# Side-chain replacements in a nanobody against a RelE/StbE toxin

The target was a RelE/StbE family addiction module toxin from *Enterococcus asini*.

Target sequence: MATIATSYTPFIATFFTKPTEETKLLDFIQTKLPIYVAQRSPKIKPVAGSQHLYELKVHIGADFYRLAYRYESNQIQALYLTKTLRKVHFDREVLRFLRSSS

Starting nanobody, numbered sequentially along the chain: QVKLEESGGGLVQAGGSLRLSCAASGSISGIYIVGWFRQAPGKEREFVADILRKNGGTYYADSVKGRFTIYRDNYKNTVYLQMNSLKPEDTAVYYCNAFTARDLRSYWGQGTQVTVSS

Here is the predicted structure of the unmutated complex.
């Protein structure tokens, strides 16, 4: 079975200023997220019904976040992280972010 | 490659209505969301409304909510913006935008002018 490769954008890499939270986020993306994806975890939801954009809640430090990522061809690319937890608001926020960045 | 063609702009009196059209052609199977943005002279481009391709979910800027309706015609690969109760502050060039989630790319039309006279 092919290994799922992971990557992340500069936005993700610089989201946290504290090293502890930064390390937890990057470790989650690199080690735990591929496991959830491979297991088809029910915690993973599509962003606005997409076949290429997904999201899940992640606990980092004292807070919960939603992490958006792209998944295609056994490759994960983390794209966006926010404390916006309501699904309908999160999906819109992600799409606006990606449209402005492209 | 996606090409977008806007039409339906024009001059209308305040309180009037217009319907904008955005016809998509080319590699359209990858389009994830289509929407409208507008830009008035000397202002930044602002979001107006969009519609998801898969489930038809819509979203509106607060400034147009209740007055504008976005919808699509699946047979013609065309997205429409019905603009009712138009105000002079709606005067702008309206741009269609399509976003492809696979490539993370935006495509823009050339724009159509809407002018609302007082």
């Amino acid at each position: 079975m092919a290994t799922i490769a992971t990557s992340y954008t500069p936005f993700i890499a610089t989201f946290f200023t504290k090293p502890t939270e930064e390390t937890k986020l990057l470790d989650f993306i690199q080690t735990k997220l591929p496991i959830y994806v491979a297991q088809r975890s029910p915690k993973i939801k599509p962003v606005a019904g997409s076949q290429h954009l997904y999201e899940l809640k992640v606990h980092i430090g004292a807070d919960f976040y939603r992490l958006a990522y792209r998944y295609e061809s056994n490759q994960i690319q983390a794209l966006y992280l926010t404390k916006t937890l309501r699904k309908v608001h999160f999906d819109r926020e992600v799409l606006r972010f990606l449209r402005s960045s492209s | 490659q996606v090409k977008l063609e806007e039409s339906g702009g024009g001059l209308v009196q305040a309180g009037g209505s217009l319907r904008l059209s955005c016809a998509a052609s080319g590699s359209i199977s990858g389009i994830y969301i289509v929407g409208w943005f507008r830009q008035a002279p000397g202002k930044e481009r602002e979001f107006v409304a969009d519609i998801l391709r898969k489930n038809g979910g819509t979203y509106y800027a607060d400034s147009v909510k209740g007055r504008f309706t976005i919808y699509r015609d699946n047979y013609k690969n065309t997205v429409y913006l019905q603009m009712n109760s138009l105000k002079p502050e709606d005067t702008a060039v309206y741009y269609c935008n399509a976003f492809t989630a696979r490539d993370l790319r935006s495509y823009w039309g050339q724009g159509t002018q809407v002018t609302v006279s007082s």

All structures and binding outcomes described here were predicted by computation, and none was measured in an assay.

## N97D

The first mutant carried N97D, which was predicted to worsen binding. Asn97, in the nanobody's CDR3, had grazed the target's Arg99. An aspartate might seem a natural partner for arginine, but the mutant could not be placed reliably on the target, leaving the loss unexplained.

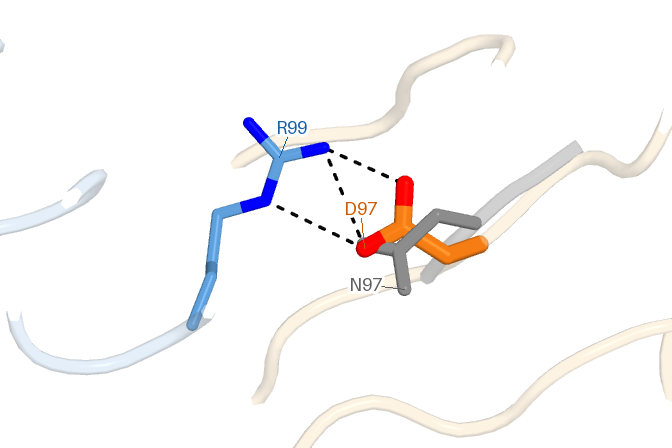
N97D beside the target's Arg99, with the old side chain gray, the new one orange and target residues blue. The close-ups each come from a single predicted structure, whose polar contacts are dashed; the text counts only contacts that most of the models share.

## R105G

Once R105G was introduced into CDR3, the modelled interaction weakened. Arg105 had only brushed the target's Ser102, and the mutant had no dependable pose. Glycine may have loosened the loop.

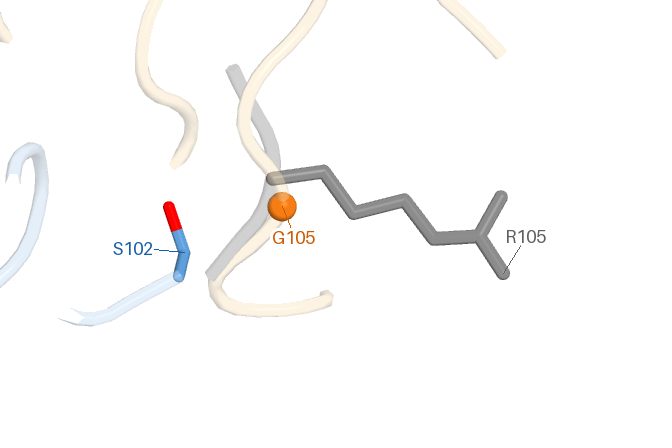
R105G and the target's Ser102.

## T58G

Judged against the parent, T58G conferred much better predicted binding. Thr58 in CDR2 had made no lasting contact, and Gly58 only grazed the target's Arg92. So slight a contact hardly explained the gain, but removing the branched threonine may have let CDR2 settle against the target. This mutant became the parent.

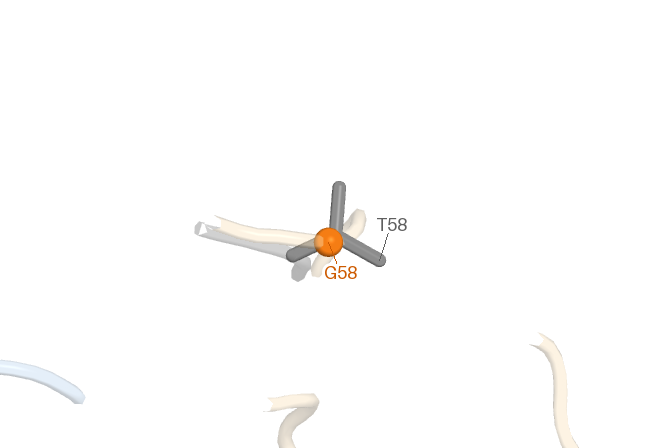
T58G, with the old binder laid onto the new pose and no target residue close enough to draw.

## A101W

For A101W, binding was expected to fall. Ala101 in CDR3 had rested against the target's Leu53, whereas tryptophan lay against Gln51 and His52. The nanobody's Tyr32 gained a hydrogen bond to target Ser50, but its Arg102 lost contact with target His52. The indole was probably too large for the space beside Leu53.

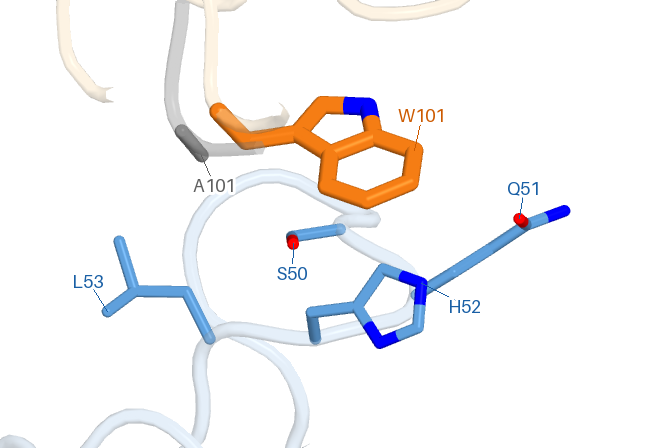
A101W with target residues Ser50, Gln51, His52 and Leu53.

## G56R

The predicted outcome of G56R was essentially unchanged affinity. Neither residue at this CDR2 position engaged the target steadily. The nanobody's Tyr32 gained packing against target Gly49, while its Gly57 lost a backbone hydrogen bond to target Arg92. The parent was retained.

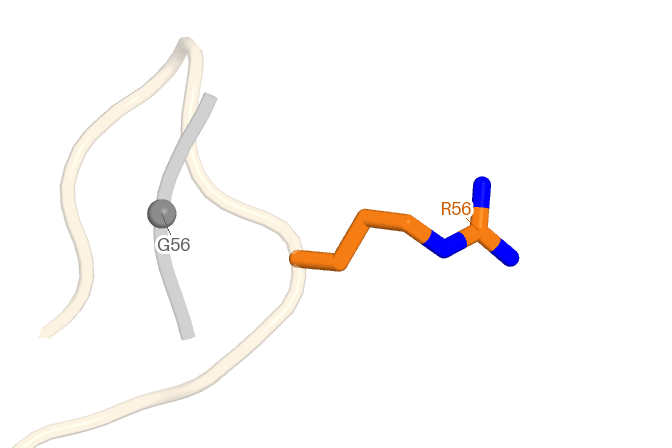
G56R, with the old binder laid onto the new pose and no target residue close enough to draw.

## Y32L

The Y32L mutant was predicted to be a far better binder. Like the tyrosine before it, Leu32 in CDR1 packed against the target's Ser50 and Leu95. Since the partners were unchanged, the gain probably came from fit, with a smaller aliphatic side chain sitting more comfortably between the target's loop and helix. This mutant became the parent.

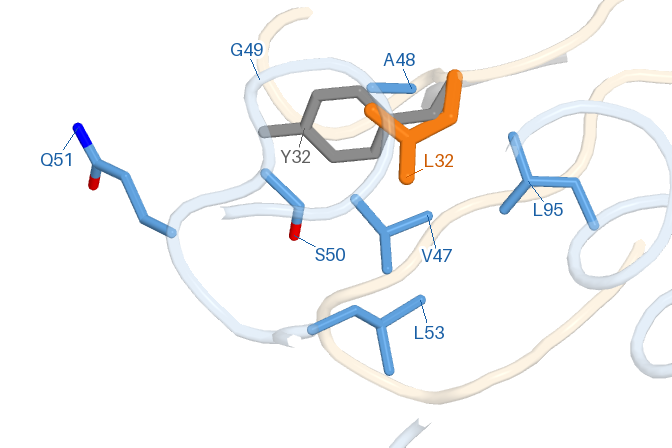
Y32L among target residues Val47 to Gln51, Leu53 and Leu95.

## R105H

The next replacement, R105H, left predicted binding about the same and was not kept. Histidine brushed the target's Ser102 just as arginine had. The earlier loss with glycine was therefore unlikely to reflect a need for arginine itself.

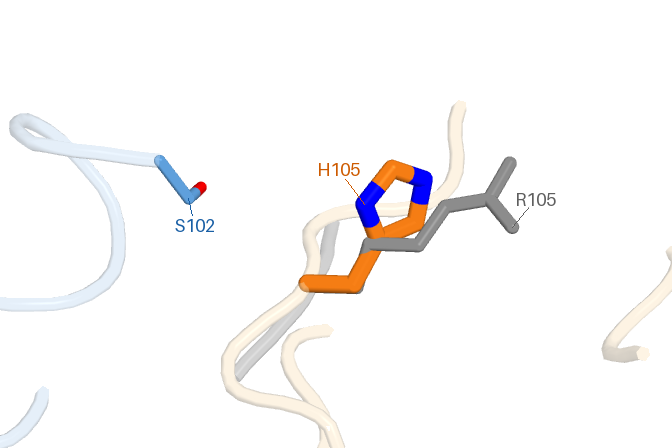
R105H and the target's Ser102.

## L32F

With L32F in place, the modelled interaction weakened sharply. Phenylalanine kept leucine's contacts with the target's Ser50 and Leu95 and also reached Ala48 and Gly49, so touching more of the target was no advantage. Both aromatic residues had now fared far worse than leucine, suggesting that the difficulty lay in the ring rather than tyrosine's hydroxyl.

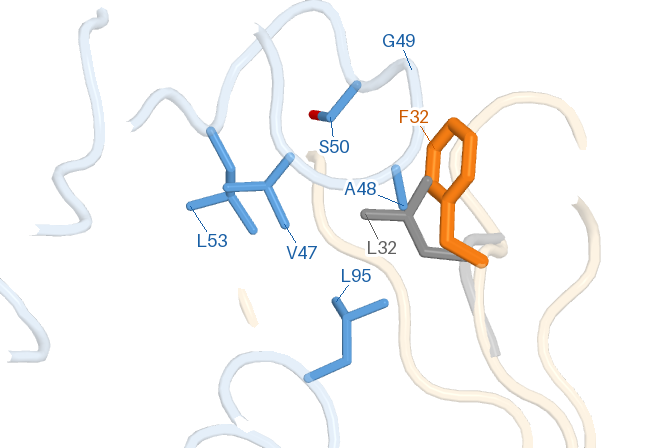
L32F among target residues Val47 to Ser50, Leu53 and Leu95.

## G57S

Relative to the parent, G57S improved predicted binding. Gly57 in CDR2 had hydrogen-bonded to the target's Arg92 through its backbone. Serine preserved that bond and added one through its hydroxyl, a likely source of the gain. The nanobody's Lys54 also came to rest against target Ala48. This mutant became the parent.

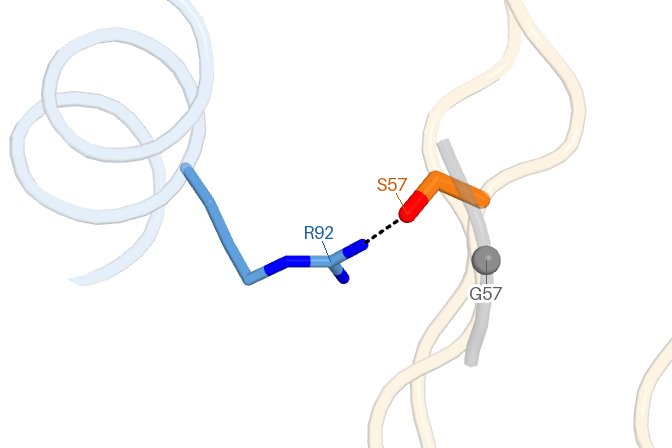
G57S and the target's Arg92.

## I28T

For I28T, binding was expected to hold, and the parent stood. Neither isoleucine nor the more polar threonine made steady contact with the target from this CDR1 position.

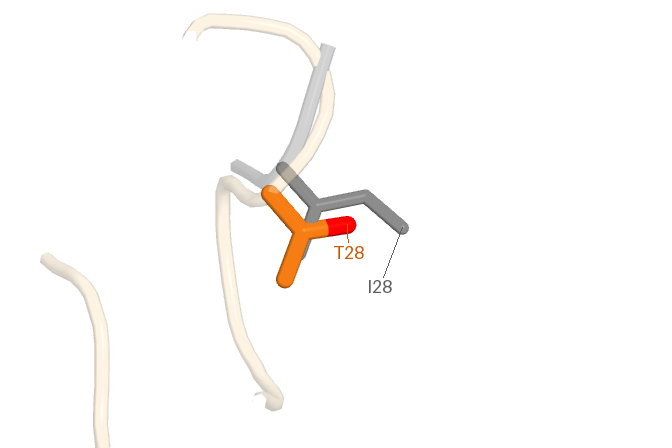
I28T, with no target residue close enough to draw.

## D50Y

D50Y brought a large predicted loss of affinity. In the parent, Asp50 of CDR2 formed salt bridges with Arg92, Arg96 and Arg99 on the target's helix. The mutant adopted a different pose, in which Tyr50 hydrogen-bonded to the target's Ser7 and packed against Ser7 and Gln77. A bulky, neutral ring could not balance the arginines' charge, which probably cost the original pose its anchor.

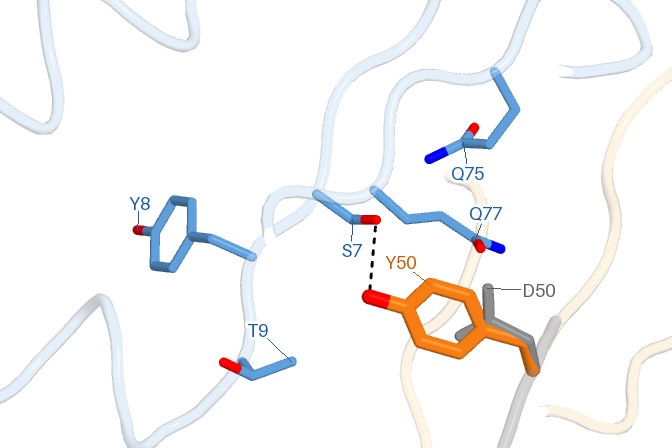
D50Y near target residues Ser7, Tyr8, Thr9, Gln75 and Gln77, with the old binder laid onto the new pose.

## G30S

The G30S replacement was probably neutral for predicted binding and was not kept. Neither glycine nor serine at this CDR1 position held a contact with the target. The nanobody's Asp50 gained a backbone hydrogen bond to target Arg92, without evident benefit.

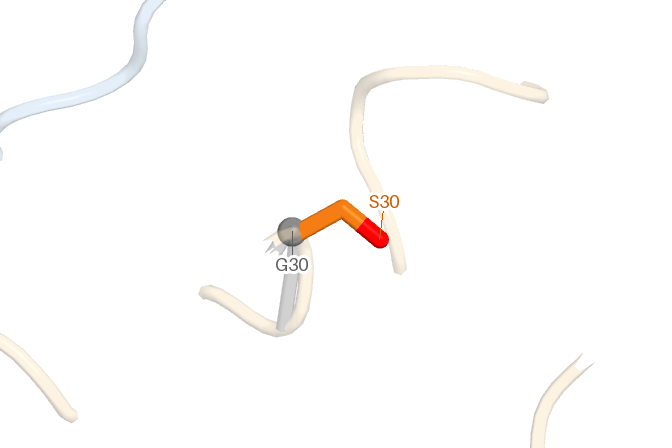
G30S, with no target residue close enough to draw.

## T100S

Another mutant, T100S, left modelled binding much as it was and was set aside. Although it lay between contacting residues of CDR3, position 100 did not steadily touch the target in either form, so threonine's methyl group appeared dispensable.

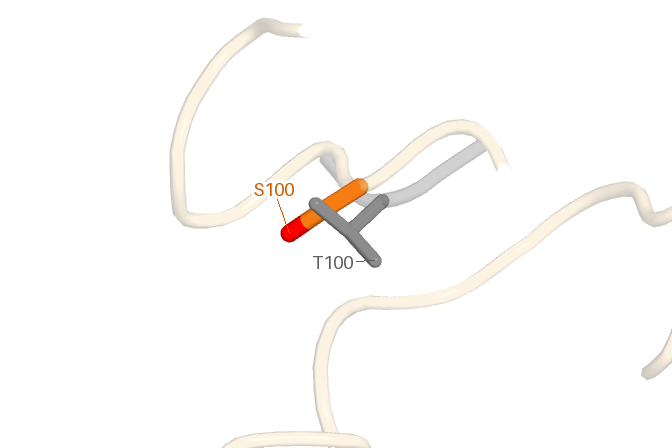
T100S, with no target residue close enough to draw.

## G58P

After G58P was introduced, the predicted interaction persisted at about the same strength. Proline grazed the target's Arg92 as glycine had, and the nanobody's Lys54 gained packing against target Gly49. Since rigid proline served as well as flexible glycine, the earlier gain probably owed more to losing threonine than to backbone freedom. The parent kept glycine.

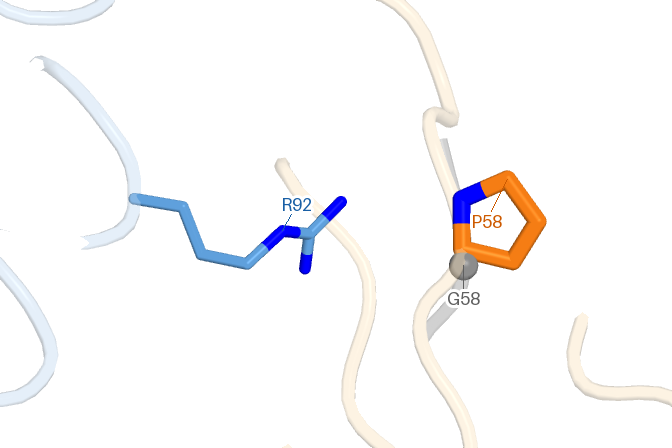
G58P and the target's Arg92.

## R102Y

Compared with the parent, R102Y conferred no clear change in predicted binding and was not adopted. Arg102 in CDR3 had packed against the target's His52 and made a backbone hydrogen bond to Arg70. Tyrosine did the same without a positive charge.

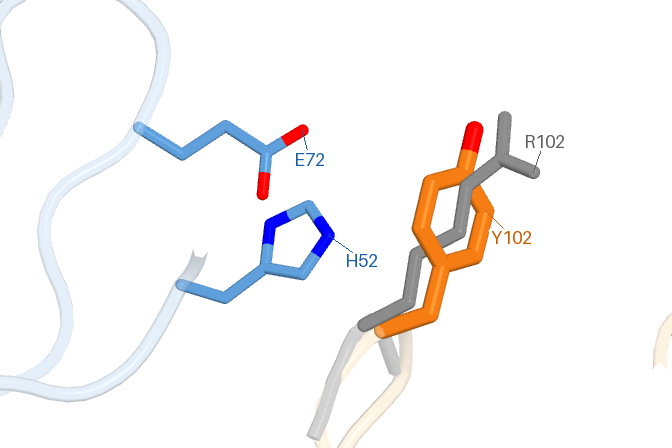
R102Y with the target's His52 and Glu72.

## R102I

For R102I, binding was likewise expected to stay level. Isoleucine maintained the packing against the target's His52 and the backbone bond to Arg70, and the nanobody's Ala101 gained contact with His52. The parent kept arginine.

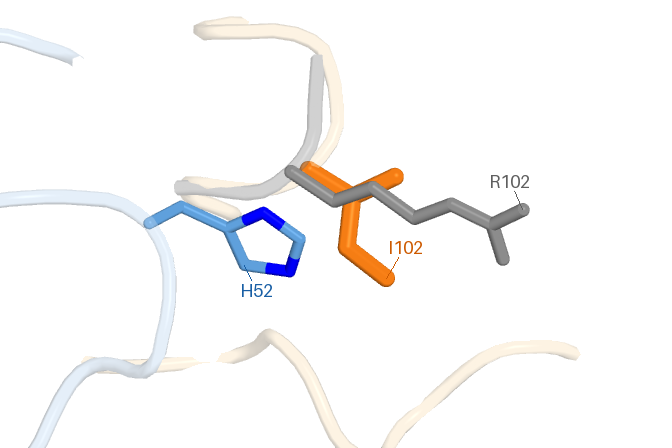
R102I and the target's His52.

## I51V

The predicted result of I51V was a loss of affinity. Both side chains at this CDR2 position only skimmed the target's Arg92, but the nanobody's Ser57 lost its side-chain hydrogen bond to that arginine. Isoleucine's extra carbon may have helped support the loop that presented the serine.

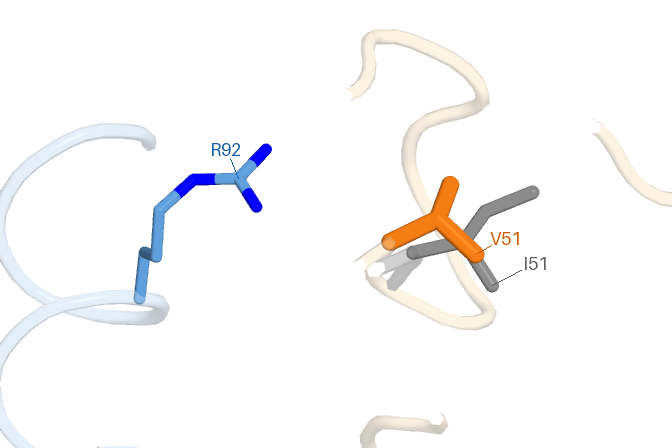
I51V and the target's Arg92.

## D103T

The D103T mutant was predicted to bind about as well as the parent and was not carried forward. Aspartate and threonine in CDR3 each made only glancing contact with the target's Arg70, so the negative charge apparently contributed little.

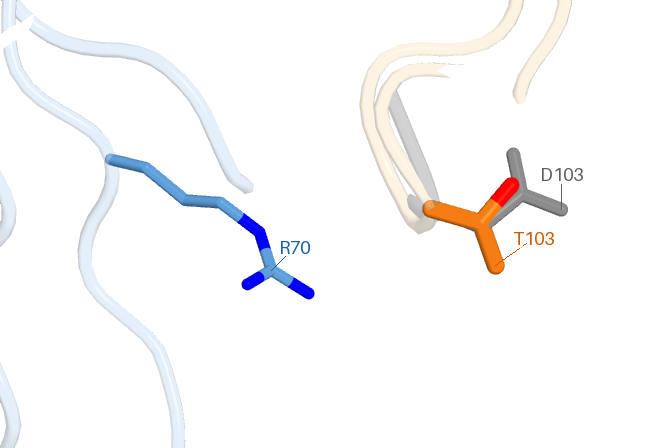
D103T and the target's Arg70.

## R102D

The charge reversal R102D left predicted binding essentially alone and was not kept. Aspartate hydrogen-bonded to the target's His52 instead of packing against it, and the backbone bond to Arg70 survived. That bond was common to every residue tried here, which may explain the position's tolerance.

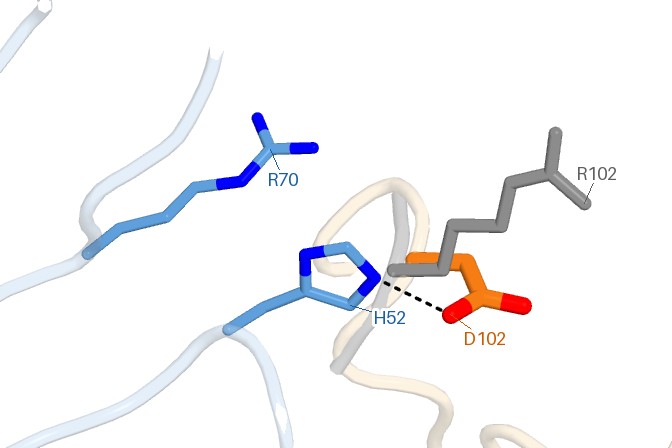
R102D with the target's His52 and Arg70.

## The resulting design

The best design combined T58G, Y32L and G57S. It was predicted to bind far better than the starting nanobody, with a confidently modelled interface.

Final sequence: QVKLEESGGGLVQAGGSLRLSCAASGSISGILIVGWFRQAPGKEREFVADILRKNGSGYYADSVKGRFTIYRDNYKNTVYLQMNSLKPEDTAVYYCNAFTARDLRSYWGQGTQVTVSS

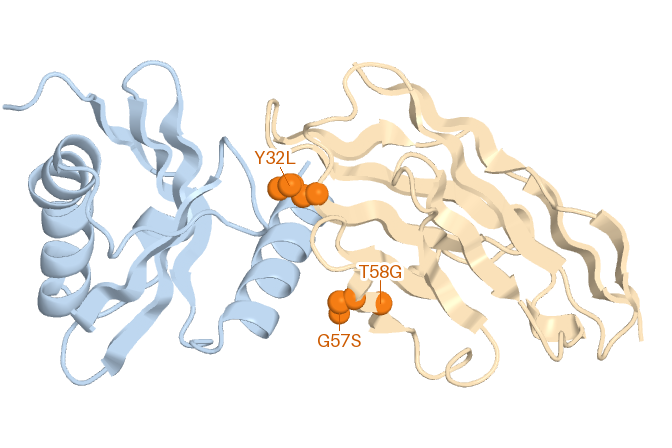
The whole final complex, with the target pale blue, the binder pale orange and side chains that differ from the start as orange spheres.

## What the target wants from a binder

The predictions favored an acidic residue facing the target's helical Arg92, Arg96 and Arg99. The nanobody's Asp50 filled this role, with Ser57 hydrogen-bonding to Arg92 and Leu52, Tyr59, Phe37 and Asn97 packing against the arginines. Nearby, the nanobody did best with isoleucine at 51 and glycine or proline at 58.

The target's Leu95 and Leu98 offered a nonpolar surface, covered by the nanobody's Leu32, Ile33 and Phe99. Fit appeared to matter more than size, with leucine favored at 32 and a small alanine at 101, against target Leu53. The nanobody's Leu104 packed against target Arg70 and Leu79, and its Ser106 hydrogen-bonded to target Ser102. Nanobody position 102 bonded through its backbone and accepted varied side chains, while the replacements tried at 28, 30, 56, 100 and 103 made little difference.

The predictions argued against aromatic rings at nanobody positions 32, 50 and 101, and against valine at 51, threonine at 58, aspartate at 97 and glycine at 105.